# Shaping a minibinder against a bacterial lipoprotein

The starting design is a helical minibinder of 65 residues, predicted to sit across strands and loops of its target, a bacterial protein containing an ABC-type transport auxiliary lipoprotein component domain.

Target: MKKQMMALALLGLLAGCSSAPTQLHYYSLDAEAQQPAAVVAQPQHQLVLKPVSLSGQLDRMSLVYQLEGKELHFAEYHRWAGSLDAQLDQLTLNGLSSRLPGWVVRQDGARKGPVLTISVERFQGRHDGRAVLSGRWRLLTEEGTVLRDVPFQQVRVLPADGYGTLVSELGAGWQQLLDQIAAEVRKGA

Starting design: MSEKVEIAIRIVEAAGGFLPGNTRRELAALNLSDAEIDELYDALRDQIDDPDFKAILDDWYRSVR

Co-folded model of the target and the binder:
Amino acid sequence: MKKQMMALALLGLLAGCSSAPTQLHYYSLDAEAQQPAAVVAQPQHQLVLKPVSLSGQLDRMSLVYQLEGKELHFAEYHRWAGSLDAQLDQLTLNGLSSRLPGWVVRQDGARKGPVLTISVERFQGRHDGRAVLSGRWRLLTEEGTVLRDVPFQQVRVLPADGYGTLVSELGAGWQQLLDQIAAEVRKGA
Amino acid sequence: MSEKVEIAIRIVEAAGGFLPGNTRRELAALNLSDAEIDELYDALRDQIDDPDFKAILDDWYRSVR
């Protein structure tokens, strides 16, 4: 009787020590975000796209959330699937290609036509239920003369909780930025 | 547990967690007393396992208490 009670208590202790680990969640901006660009048989224009530059606080795998008092929380269990700059590079390439019919948008080192640079300062959630995107983009000539130098800031209402909703709103904000960039690129043509 | 706290818990559960979105605005609209805020915090802290959500819950609690 005592040995059986001690064995059951020991088994209960071992069972009581088991808990499910916290799950890692990986987020993609571009799971099905863009249709492939139409083939451009005889492009009238070319646009050179430089790699997106991220501020130091964004040069990491964690999703970012701004707490009260300007403190930042870097999520331990909610991360970008791959690097954020690589995701934004792909979104920008595809998104500008679809918005600029008759243009070839290129990432390679050949400098033919204007050059687009984008620097991102904020790409995060905020304690008041907002998604915040900010930074600057520039349009340069092949020779490096500045044609446009445009800051951007968006503060978007998050319609629901969750990192998934944050990622969705950040993605929508990036698409709105691409609308603005494409409009300015068309003007300079 | 007060009726307002039960409503607040359902709001958080329906939202799927406690990451800032509409949830903070909906909770503010309930005009919770300090005692109700404490009760809500304790209940949510016990339910939430994800440390990234706990950090945000703690930030909310500091902002309202």

The binder's fourth helix lies along the target's Tyr65, Leu67 and His73 to His78. Its second helix and the preceding loop meet the target loops around His127 and Asp161. All structures and binding effects here are computed, not measured. Each step makes one replacement in the incumbent, the best design so far, and is compared with it.

## 1. What does asparagine 22 to tyrosine do?

Result: Predicted binding is essentially unchanged, and the incumbent stays. Asn22, in the second helix, hydrogen-bonds to the backbone of target Pro159. Tyrosine instead rests against target Asp161 and bonds to it through its own backbone. Binder Pro51 and Asp52 lose some packing, possibly offsetting any gain.

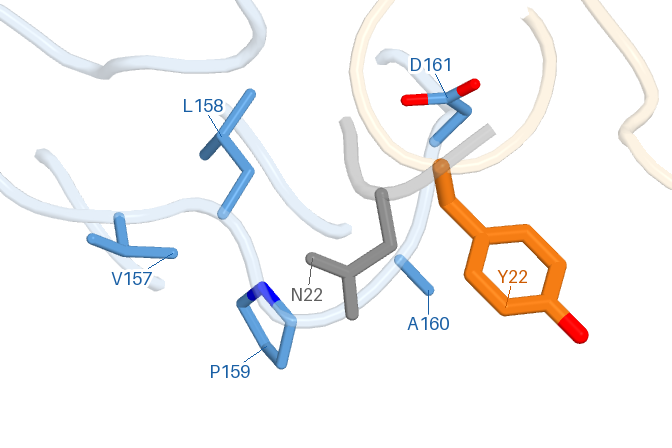
Asparagine 22 to tyrosine near target Pro159 and Asp161, with the old side chain gray, the new one orange and target residues blue. Here and below, any dashes link polar atoms that lie close in one sampled model; only those that persist from model to model count as bonds in the text.

## 2. How does isoleucine 56 to valine fare?

Result: Predicted binding is reduced. Both side chains touch target Tyr65 from the fourth helix, but valine is a carbon smaller and probably covers less of this hydrophobic surface.

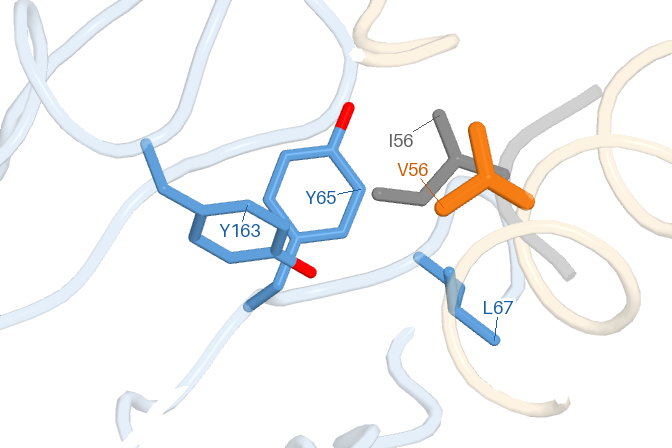
Isoleucine 56 to valine beside target Tyr65, Leu67 and Tyr163.

## 3. What happens with aspartate 52 to tyrosine?

Result: Predicted binding is sharply reduced. Asp52, early in the fourth helix, hydrogen-bonds to target His73 and the backbone of Glu76 and Tyr77. A bulky ring is unlikely to reproduce that arrangement, though the variant's placement is too uncertain to describe its contacts.

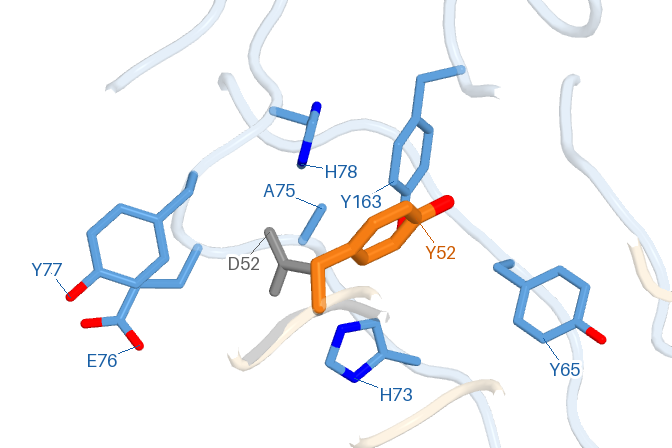
Aspartate 52 to tyrosine, laid onto the earlier pose near target His73, Glu76 and Tyr77.

## 4. What about isoleucine 56 to phenylalanine?

Result: Predicted binding is improved, making this the new incumbent. Where isoleucine reaches only target Tyr65, the ring also meets Leu67 and Tyr163, apparently filling the hydrophobic patch better. The binder shifts, bringing its Phe18 against target Tyr65, Asp161 and Gly162 while its Leu19 loses contact.

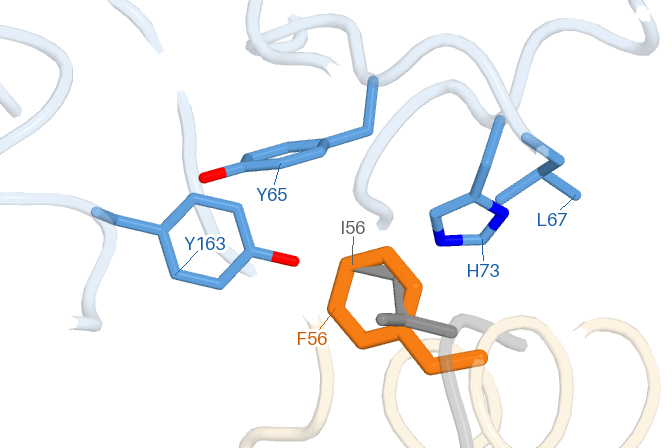
Isoleucine 56 to phenylalanine among target Tyr65, Leu67, His73 and Tyr163.

## 5. How does aspartate 52 to glutamate compare?

Result: The replacement greatly reduces predicted binding, and the model cannot place the binder reliably. Glutamate keeps the charge but adds a carbon, suggesting that the bonds to target His73 and the nearby backbone depend on aspartate's short reach.

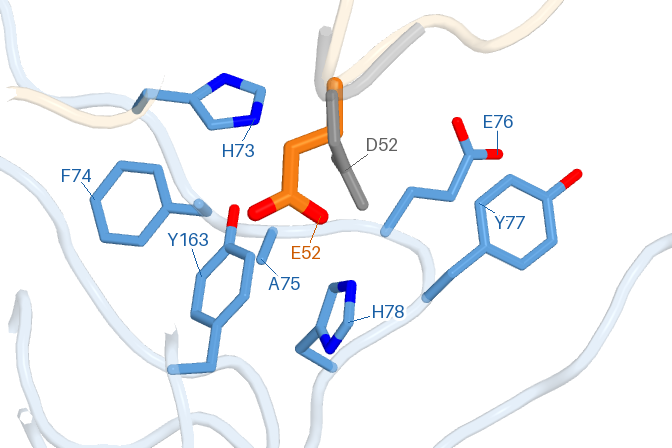
Aspartate 52 to glutamate, laid onto the earlier pose near target His73, Glu76 and Tyr77.

## 6. What follows from phenylalanine 18 to leucine?

Result: Predicted binding is reduced. From the binder's loop, Phe18 touches target Tyr65, Asp161, Gly162 and Tyr163. Leucine keeps only the last two, and binder Phe56 loses Tyr163. The broader ring seems better able to span this surface.

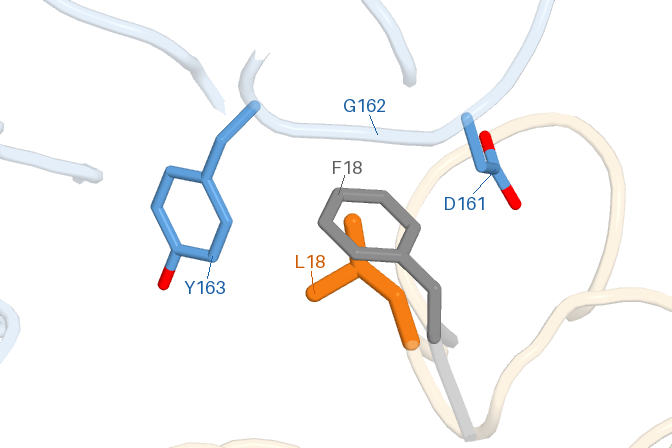
Phenylalanine 18 to leucine near target Asp161, Gly162 and Tyr163, with the old binder laid onto the new pose.

## 7. What does glycine 21 to tyrosine change?

Result: Here predicted binding is heavily reduced. Gly21, in the same loop, makes a backbone-to-backbone hydrogen bond with target His127. Tyrosine trades it for packing against Asp128 and Gly129, while binder Arg24 loses a salt bridge to target Glu68 and Phe56 loses Tyr163. Having no side chain may be what lets glycine approach so closely.

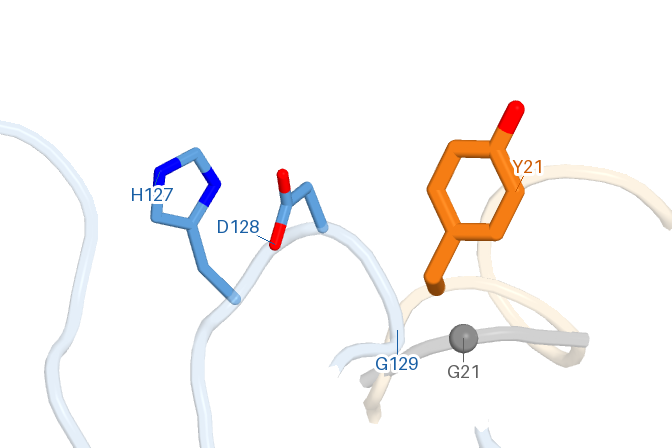
Glycine 21 to tyrosine near target His127, Asp128 and Gly129, with the old binder laid onto the new pose.

## 8. Where does aspartate 59 to lysine lead?

Result: Predicted binding is much reduced. Asp59, in the fourth helix, touches target Leu67 and Glu68 and hydrogen-bonds to the Glu68 backbone, despite their like charges. Lysine keeps Leu67 and forms a salt bridge with Glu71, but the binder shifts, separating its Ala55 from target His73 and its Phe56 from Tyr163. The new charge pair apparently cannot make up for the lost bond and packing.

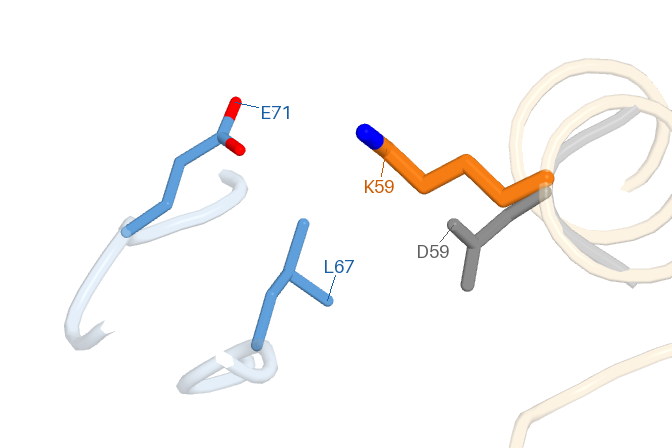
Aspartate 59 to lysine near target Leu67 and Glu71, with the old binder laid onto the new pose.

## 9. What is the effect of alanine 55 to valine?

Result: This improves predicted binding, and Val55 joins Phe56 in the incumbent. Alanine touches only target His73 from the fourth helix, whereas valine also reaches Leu67. Neighboring Phe56 picks up His73, so the extra methyl groups may tighten the whole hydrophobic cluster.

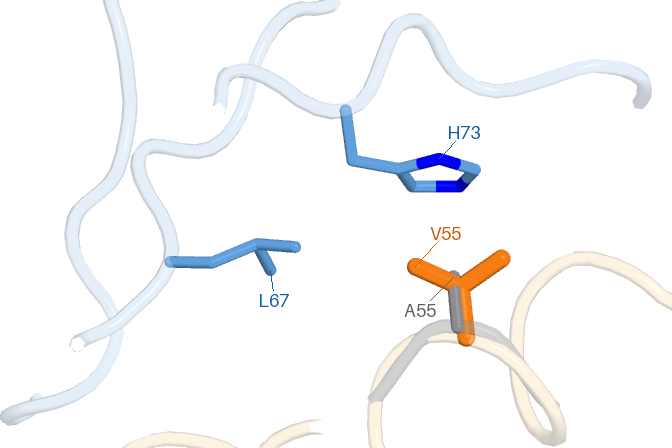
Alanine 55 to valine beside target Leu67 and His73.

## 10. How does arginine 24 to histidine turn out?

Result: Predicted binding is strongly reduced. Arg24 extends from the second helix to form a salt bridge with target Glu68. Histidine, shorter and mostly neutral, makes no lasting contact, and the missing bridge probably accounts for much of the decline. Binder Arg25 also loses its bond to the backbone of target Asp128.

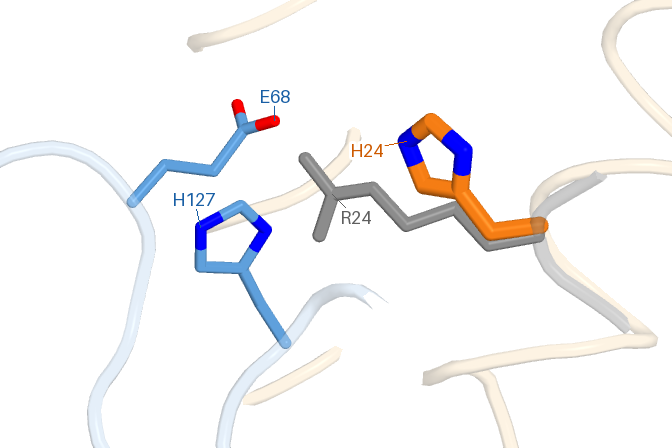
Arginine 24 to histidine near target Glu68 and His127.

## 11. What comes of proline 20 to isoleucine?

Result: Predicted binding is reduced by a wide margin. Both side chains lie against target Tyr65 and His127, so the contacts offer no explanation. Proline's rigid ring may hold the binder's loop in shape.

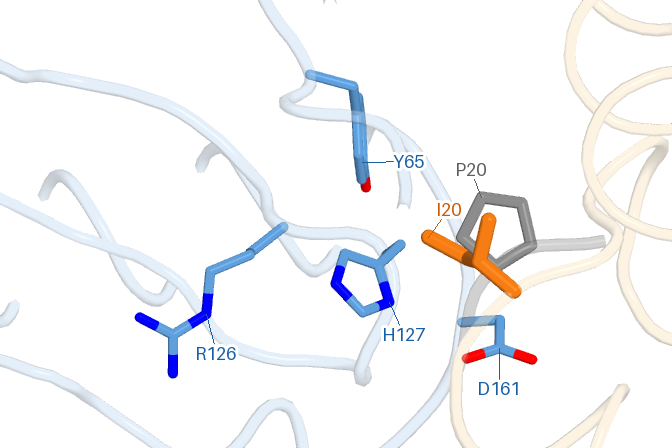
Proline 20 to isoleucine beside target Tyr65 and His127.

## 12. What happens with phenylalanine 56 to isoleucine?

Result: Restoring the original residue, now beside Val55, sharply reduces predicted binding. Phenylalanine touches target Tyr65, Leu67, His73 and Tyr163, but isoleucine keeps only Tyr65. Binder Phe18 also loses target Tyr65 and Asp161, suggesting that the ring at 56 helps seat the loop too.

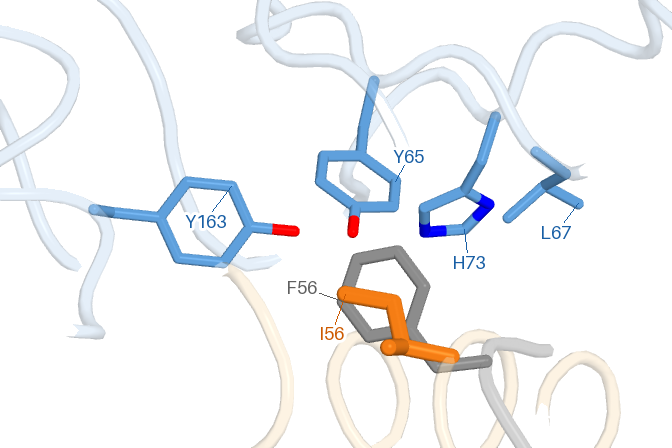
Phenylalanine 56 to isoleucine among target Tyr65, Leu67, His73 and Tyr163.

## 13. How does aspartate 52 to glutamine fare?

Result: Predicted binding is greatly reduced. Glutamine touches target Ala75 and hydrogen-bonds to Tyr163, but gives up aspartate's bonds to His73, Glu76 and Tyr77. Binder Gly21, Arg24 and Arg25 lose polar contacts as well. Taken with tyrosine and glutamate, this points to a site that needs a short carboxylate.

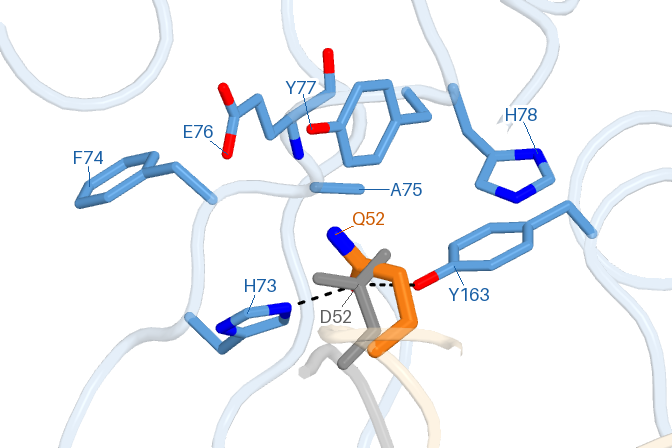
Aspartate 52 to glutamine near target His73, Ala75, Glu76 and Tyr163.

## 14. What does asparagine 22 to valine do?

Result: Predicted binding is improved, and Val22 enters the incumbent. Both residues bond to target Asp161 through their backbone, so local contacts do not explain the gain. Farther off, binder Asp50 and Asp52 engage target His78 and Pro51 meets target Thr22, while Val55 loses Leu67 and Ser63 loses a bond to Glu68. A subtle reseating may be responsible.

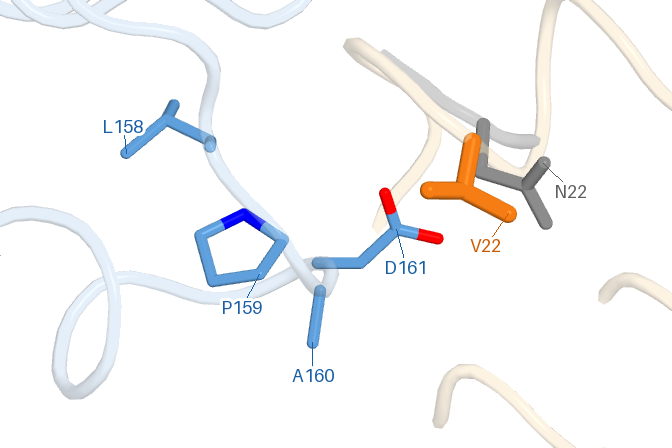
Asparagine 22 to valine near target Pro159 and Asp161.

## 15. What about isoleucine 9 to leucine?

Result: The swap leaves predicted binding much reduced. Neither residue makes lasting contact with the target from the first helix, yet binder Asp50 and Asp52 lose target His78, and Pro51 loses target Thr22. The altered branching may disturb the packing of the binder's own helices.

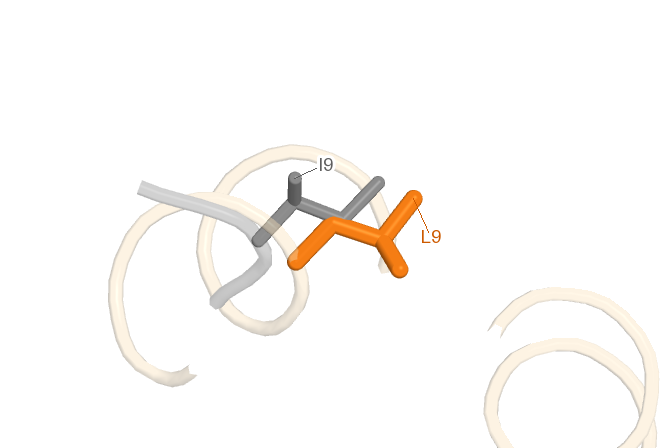
Isoleucine 9 to leucine, with no target residue close enough to be drawn.

## What this target wants

The best design is the one from step 14, carrying Val22, Val55 and Phe56. Its interface is confidently modelled, and its predicted binding is greatly improved over the start.

Final design: MSEKVEIAIRIVEAAGGFLPGVTRRELAALNLSDAEIDELYDALRDQIDDPDFKVFLDDWYRSVR

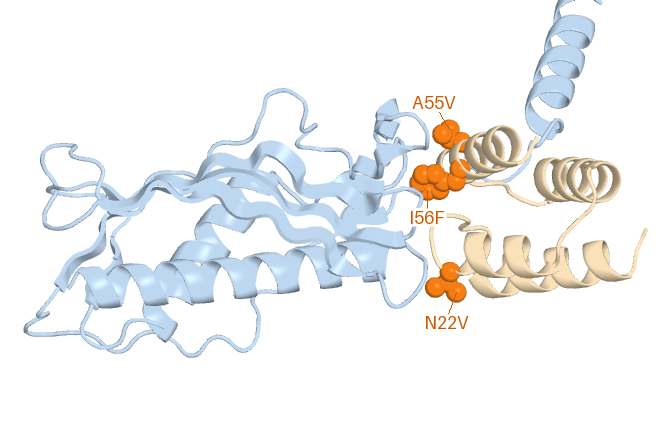
The final complex, with the target pale blue, the binder pale orange and side chains that differ from the start as orange spheres.

The predictions favor aromatic rings at binder positions 56 and 18, covering the target surface around Tyr65 and Tyr163, with valine at 55 against target His73. Smaller aliphatic residues at 56 or 18 fare worse.

Around that cluster, they favor polar groups with the appropriate reach: binder Asp52 bonding to target His73 and the Glu76 and Tyr77 backbone, Asp59 to the Glu68 backbone, and Arg24 to the Glu68 side chain. Avoid longer residues at 52, or giving up the backbone bond at 59 for a salt bridge.

Finally, the predictions favor keeping the binder's Pro20 and Gly21 against target His127, valine at 22 where the backbone meets target Asp161, and isoleucine at 9. Even a conservative replacement away from the interface can carry a large predicted cost.